# Side-chain chemistry in a minibinder against Denitrovibrio FliJ

The chosen site on the flagellar protein FliJ from Denitrovibrio mixes two kinds of chemistry. Its helices carry arginines and lysine among leucines and isoleucines, and a nearby loop holds aromatic residues. A binder must cover this nonpolar surface while accommodating charged groups that are costly to strip of water.

Target sequence: MKATTLYKYGKKVELAEEMYHQKVALLERQKKILNRLKTTQIIKTGWFQKKRQLELTERLQCKVDRNEIIVKKLLKLKDKYIEDFKYQREACGLIDHTFIDKFYEDKA

Starting binder, 66 residues: MKKKLSRREIRQIRNYLDVLKSAKKEADKKERRAIRKILRIIKKYLRKYDNPGVKQLIEIIRKILA

In silico complex, binder last:
Amino acid sequence: MKATTLYKYGKKVELAEEMYHQKVALLERQKKILNRLKTTQIIKTGWFQKKRQLELTERLQCKVDRNEIIVKKLLKLKDKYIEDFKYQREACGLIDHTFIDKFYEDKA
Amino acid sequence: MKKKLSRREIRQIRNYLDVLKSAKKEADKKERRAIRKILRIIKKYLRKYDNPGVKQLIEIIRKILA
């Protein structure tokens, strides 16, 4: 039971870490593309092109803003799972130490 | 009677097409639709010109749209 429970807490940390890094990588790529769109200007095609460019830029900006929020939440979740994992490790160690020292040594 | 684009203008359009290609790779459905509309507008605009460089740009657009 203790080994199975501790394994599950470790897996949660591993998964949260992976999700966090994947989202950070995606966010950085989206920011790079957004910056390139904002700094690259092609004016000669008329106002219809400007409207579509603005539409694309606004959609990508919203996506970046949403993903910045998601990344912050994933970091908090990752930190919470790390704390939970540490607590479970300490509880397992305290239980094992107390049982061995108190019950085997004193009664022998 | 067709006009010609300068080499600077061709380079600017090529750079913009490169940005749109990069954006399309990670785009969702709505973003891809917006990119395709922009590409079609640029293609229509470029057809007014007769430069060899312009023909190359039109081919780049066709590949991105495929």

All structures and binding effects are model predictions, and experiments might show otherwise. Mutations always refer to the binder, and each mutant is compared with the parent, the best design so far.

## V19I+Y45F

V19I+Y45F outperforms the starting design in silico and becomes the parent. In binder helix 1, isoleucine 19 keeps valine's contacts with target R36 and L37 and also reaches T40. In helix 2, phenylalanine 45 stays against target T45 and adds K44. Either gain in coverage could account for the result.

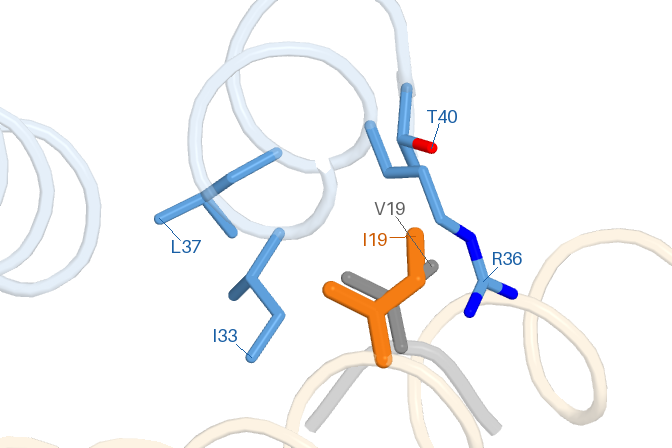
V19I beside target I33, R36, L37 and T40, with the old side chain gray, the new one orange and target residues blue. Each close-up shows one of several predicted models, with close polar atoms joined by dashes; the text counts only contacts that most of the models share.

## Y16T+K30E

For Y16T+K30E, predicted affinity is lower. Binder Y16 lies against target I42 and hydrogen-bonds to Q49 and Q53, whereas the short threonine only grazes T40 and Q53. Glutamate 30 removes a like-charge pairing with target R59 but forms no salt bridge, so it probably offers little compensation for the lost tyrosine.

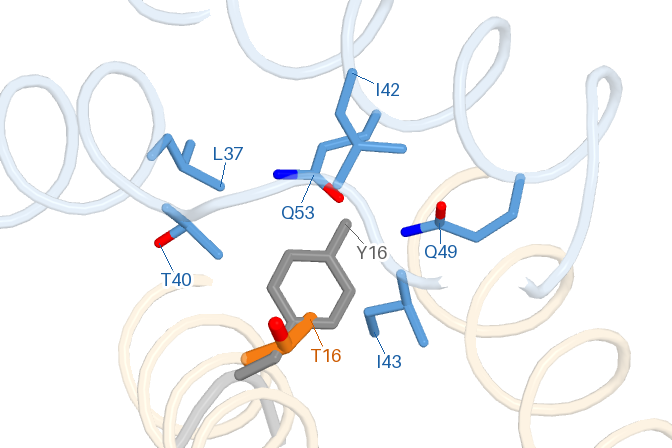
Y16T with target L37, T40, I42, I43, Q49 and Q53.

## S22G+A27E

S22G+A27E underperforms in silico. Glutamate 27, in the binder's loop, gains a salt bridge to target K63, but glycine 22 gives up most of serine's contact with target I33, and binder Y16 loses its hydrogen bond to Q53. Glycine may also loosen helix 1.

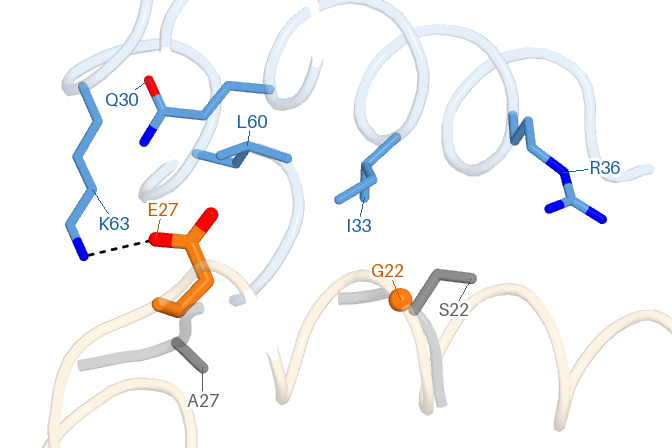
A27E and S22G with target Q30, I33, R36, L60 and K63.

## D18S+I19M

The predicted effect of D18S+I19M is strongly negative. Serine 18 cannot keep aspartate's salt bridge to target R36. Methionine 19 still meets target R36 and L37 but loses T40, and binder S22 leaves target I33. These adjacent mutations disturb the same patch, so their costs cannot be separated here.

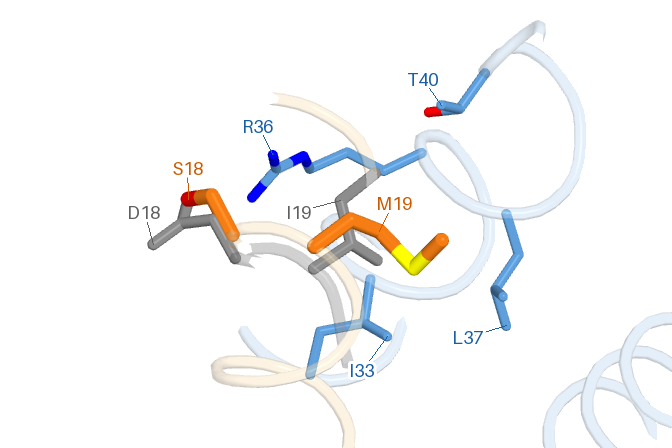
I19M and D18S near target I33, R36, L37 and T40.

## E31Q+K37W

With E31Q+K37W, predicted affinity is far lower, and no reliable binding pose emerges. In the parent, E31 of helix 2 rests on target L56 and R59 and pairs with K63, while binder K37 lies along target R52. Neutralizing the acid or introducing a bulky indole could be responsible, but there are no dependable new contacts to examine.

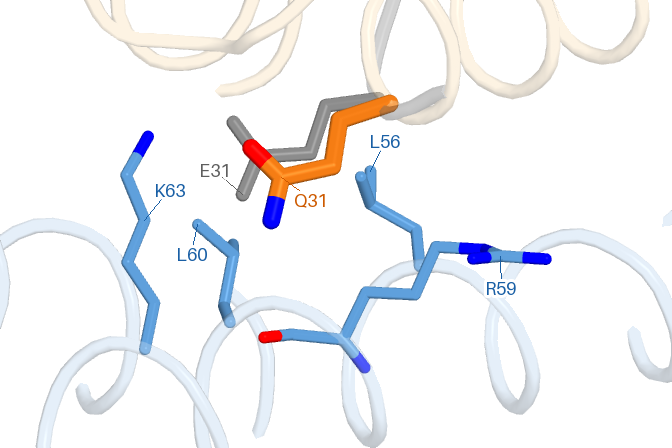
E31Q, laid onto the parent's pose, with target L56, R59, L60 and K63.

## E9D+I19M

E9D+I19M underperforms by a wide margin in silico. The shorter acid at position 9 loses the salt bridge to target K44. Methionine 19 again misses target T40, and binder S22 again leaves I33. The recurrence suggests that flexible methionine fits less well than branched isoleucine, although it is not tested alone.

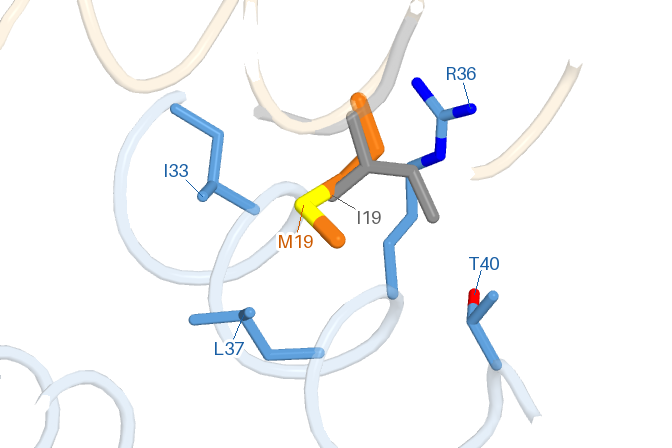
I19M among target I33, R36, L37 and T40.

## E31D+A34I

E31D+A34I has a positive predicted effect, and both mutations are carried forward. Aspartate 31 stays against target L56 and forms salt bridges with both R59 and K63, where glutamate bridged only to K63. Alanine 34 hardly reaches the target, but isoleucine settles against its R52 and E55, plausibly covering their hydrocarbon stems. Binder D28 also pairs with K63. Charge pairing and added packing may both contribute.

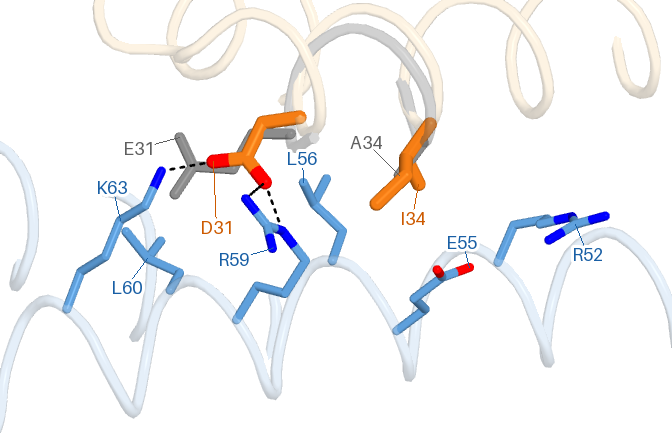
E31D and A34I with target R52, E55, L56, R59, L60 and K63.

## I19M+D31F

Predicted affinity falls with I19M+D31F. Phenylalanine 31 gives up both salt bridges and lodges among target Q30, I33, L60, K63 and V64 as the binder shifts. Methionine 19 now reaches target T40, but binder E9 and D18 lose their salt bridges to K44 and R36. The new nonpolar contacts apparently do not repay the disruption.

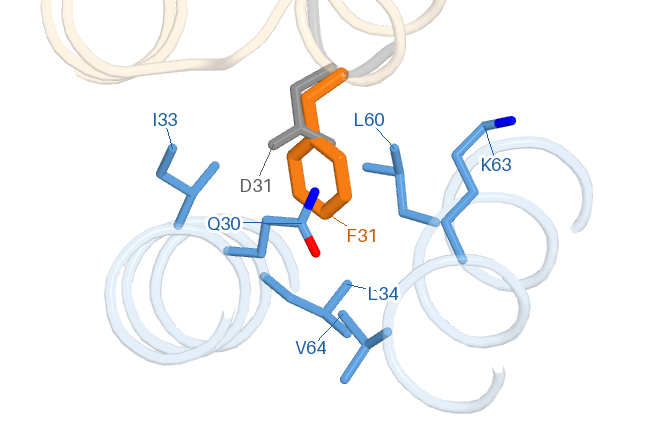
D31F, with the old binder laid onto the new pose, near target Q30, I33, L34, L60, K63 and V64.

## D18G+K37M

D18G+K37M leaves predicted affinity about the same, and the parent stays. Glycine 18 abandons the salt bridge to target R36, while methionine 37 keeps lysine's contact with target R52 without its positive charge. A loss and a gain may cancel, or both may matter little.

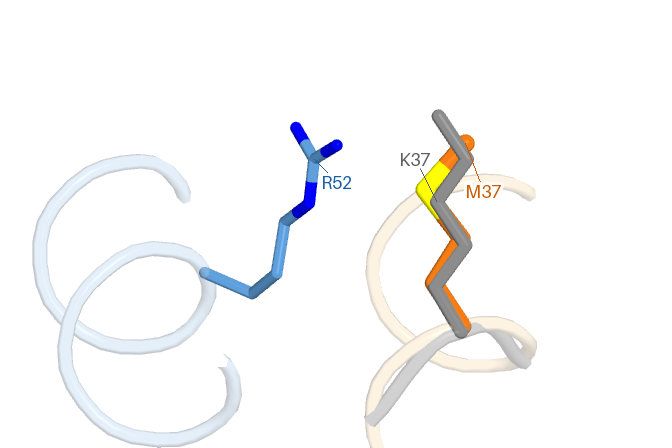
K37M beside target R52.

## D18S+K30R

The predicted effect of D18S+K30R is neutral, so neither mutation is kept. Serine 18 only brushes target R36, and arginine 30 lies against target R59 much as lysine does. The D18 salt bridge thus seems dispensable in this parent, which points toward methionine as the larger problem in D18S+I19M.

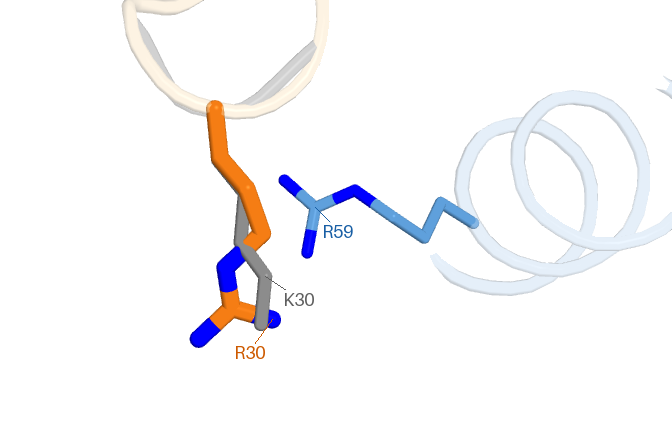
K30R beside target R59.

## E9K+L20D

For E9K+L20D, the predicted effect is severely negative, and the binder cannot be placed with confidence. Lysine 9 replaces the acid paired with target K44, inviting repulsion. Binder L20 has only marginal contact with target L56, but it may support the binder's own fold, a role that aspartate would fill poorly.

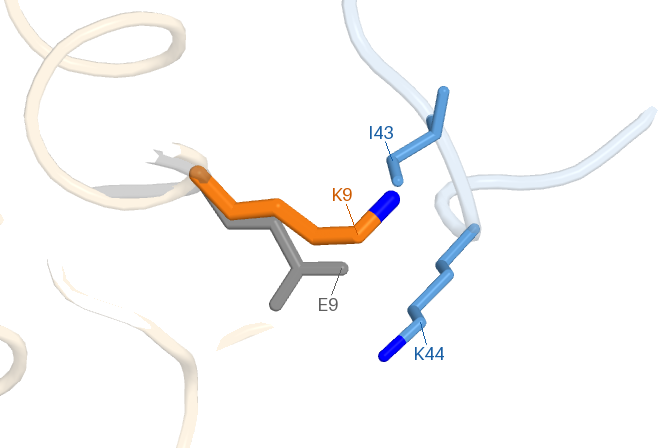
E9K, laid onto the parent's pose, with target I43 and K44.

## K30H+I41T

K30H+I41T performs on a par with the parent in silico and is not adopted. Histidine 30 replaces a like-charge pairing with a hydrogen bond to target R59. Threonine 41 hydrogen-bonds to target Q49 but loses isoleucine's contact with F48, and the salt bridge from binder E9 disappears. The polar gains may simply offset these losses.

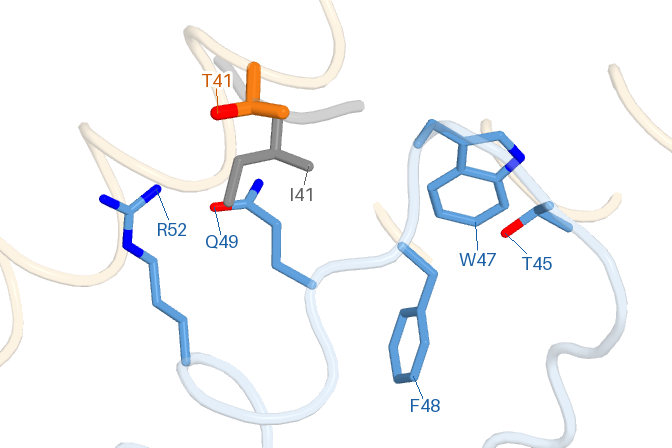
I41T with target T45, W47, F48, Q49 and R52.

## I19L+F45W

With I19L+F45W, predicted affinity is essentially unchanged, and the parent is retained. Leucine 19 preserves the contacts with target R36 and L37. Tryptophan 45 trades target K44 and T45 for G46 and W47. Binder Q12 gains contact with target I42 and W47 while E9 loses K44, suggesting that this end can rearrange at little net cost.

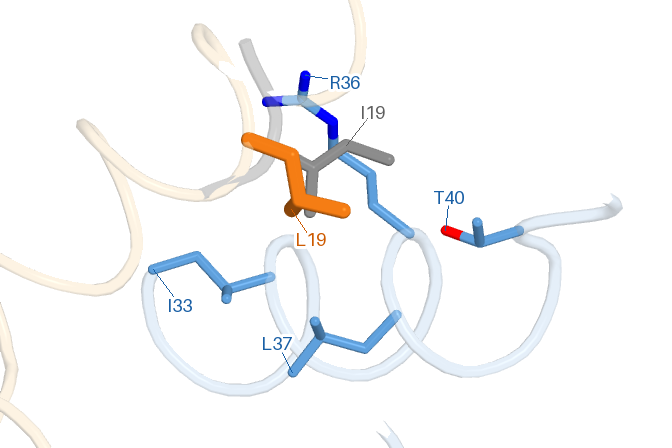
I19L among target I33, R36, L37 and T40.

## D28T+K30R

D28T+K30R lowers predicted affinity. Threonine 28, in the binder's loop, cannot sustain aspartate's salt bridges to target R59 and K63, although arginine 30 gains one to target E55. Since K30R already appears in a neutral mutant, the missing acid is the likelier cause.

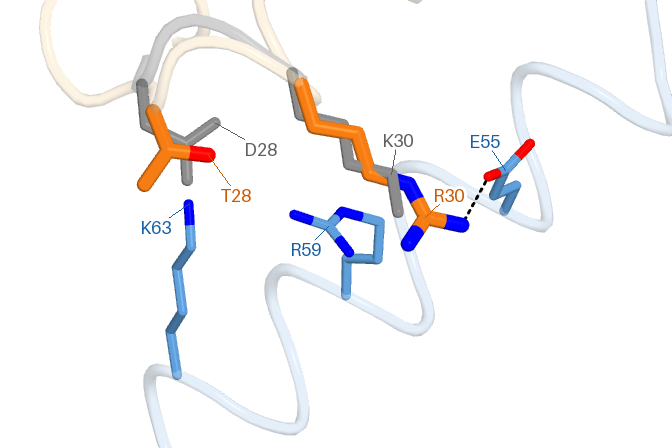
K30R and D28T with target E55, R59 and K63.

## I13A+I35T

I13A+I35T underperforms the parent in silico. Binder I13 has no stable target contact in this parent, and alanine only skims target I43. Binder I35 rests on target L56, a contact that the smaller, polar threonine largely loses. That loss is a plausible cause, though either mutation could also weaken the binder's own packing.

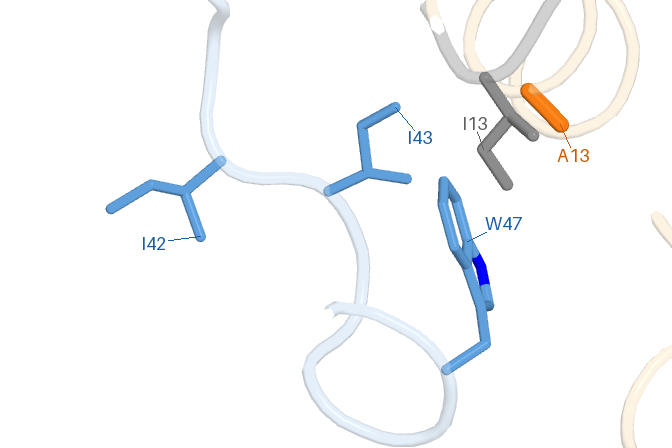
I13A near target I42, I43 and W47.

## E26P+I38V

The predicted effect of E26P+I38V is negative. Binder E26 lies across target R29 and I33 and forms a salt bridge with R29. Proline keeps only faint contact and, lacking a backbone NH, may distort the end of helix 1. Valine 38 still meets target R52, so proline seems the greater liability.

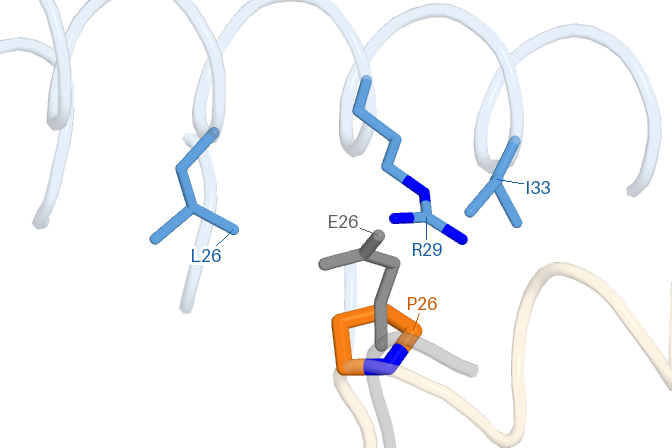
E26P with target L26, R29 and I33.

## Y16W+L20Q

For Y16W+L20Q, predicted affinity drops. Tryptophan 16 contacts target I43 in place of T40 and Q53, and tyrosine's hydrogen bonds to Q49 and Q53 are lost. Glutamine 20 makes its own hydrogen bond to Q53 but places a polar group at a formerly nonpolar position. A larger ring does not appear to reproduce tyrosine's fit.

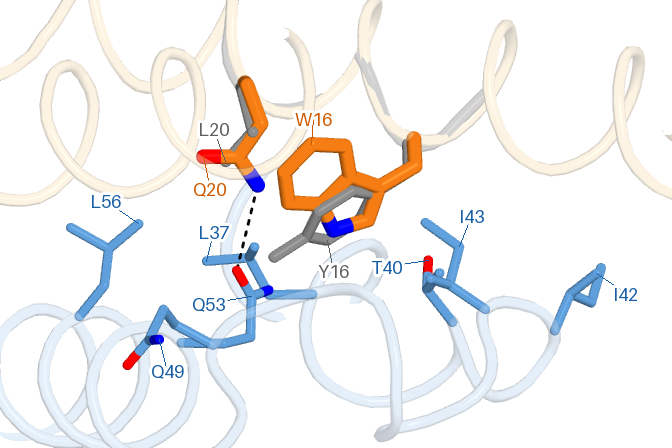
Y16W and L20Q with target L37, T40, I42, I43, Q49, Q53 and L56.

## Q12I+K37R

Q12I+K37R outperforms the parent in silico and replaces it. Glutamine 12 only skirts the target, whereas isoleucine sits against target Q41 and I42. Arginine 37 lies along target R52 as lysine does, like charges included. Binder E9 trades its K44 salt bridge for contact with target W47, and binder I42 gains target F48. Better nonpolar coverage is a reasonable explanation, but neither mutation is isolated.

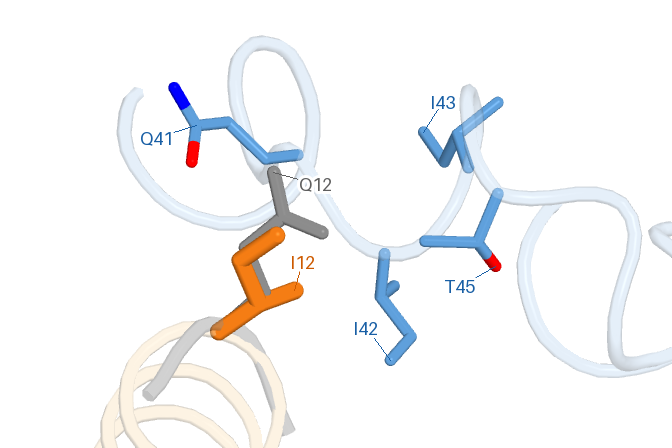
Q12I with target Q41, I42, I43 and T45.

## I13F+E26P

With I13F+E26P, predicted affinity is lower. Binder I13 now touches target W47, and phenylalanine extends this contact to I42 and T45, but binder I41 and I42 lose target F48. Proline 26 again removes the salt bridge to target R29. Its presence in both unfavorable pairs casts suspicion on proline without clearing phenylalanine.

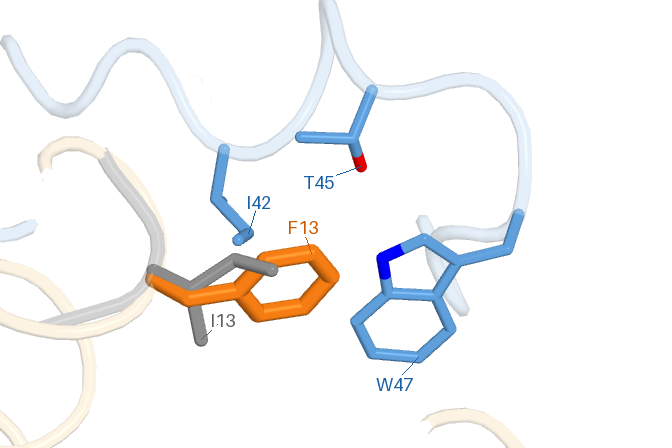
I13F with target I42, T45 and W47.

## What the target asks of a binder

The best design carries Q12I+V19I+E31D+A34I+K37R+Y45F. It far outperforms the starting design in silico, and its interface is predicted with confidence.

Final sequence: MKKKLSRREIRIIRNYLDILKSAKKEADKKDRRIIRRILRIIKKFLRKYDNPGVKQLIEIIRKILA

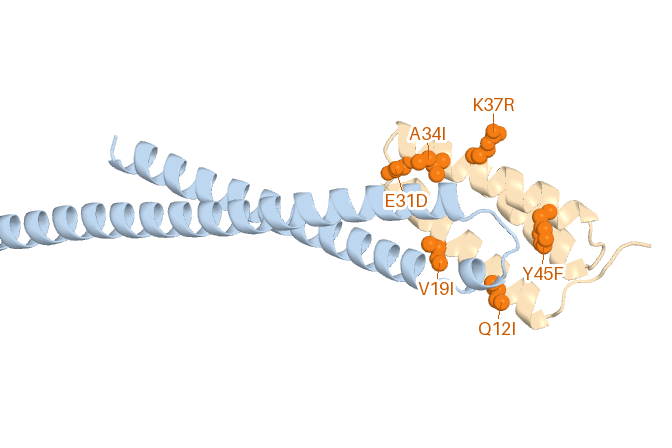
The final complex, with the target pale blue, the binder pale orange and side chains that differ from the start as orange spheres.

The predictions favor acids facing the target's basic helical surface: binder D28 and D31 against R59 and K63, and E26 against R29. The salt bridges from binder D18 and E9 appear less important, since each can be lost without a net penalty.

Elsewhere they favor fitted nonpolar side chains. On binder helix 1, these are isoleucine at 12 against target Q41 and I42, and isoleucine or leucine at 19 against R36 and L37. Tyrosine at 16 combines packing with a hydrogen bond to target Q53. On helix 2, I34, I35 and I38 cover the target's R52, E55 and L56, while an aromatic residue at 45 meets its W47 and F48. Positions 30 and 37 tolerate positive charge even beside target arginines.

Because the mutations come in pairs, the warnings are inferences. The predictions disfavor methionine at 19, proline at 26, replacing Y16, removing the acid at 28 or 31, and polar residues at 20 or 35. An added salt bridge or a larger ring is no assurance of higher predicted affinity when existing contacts are lost with it.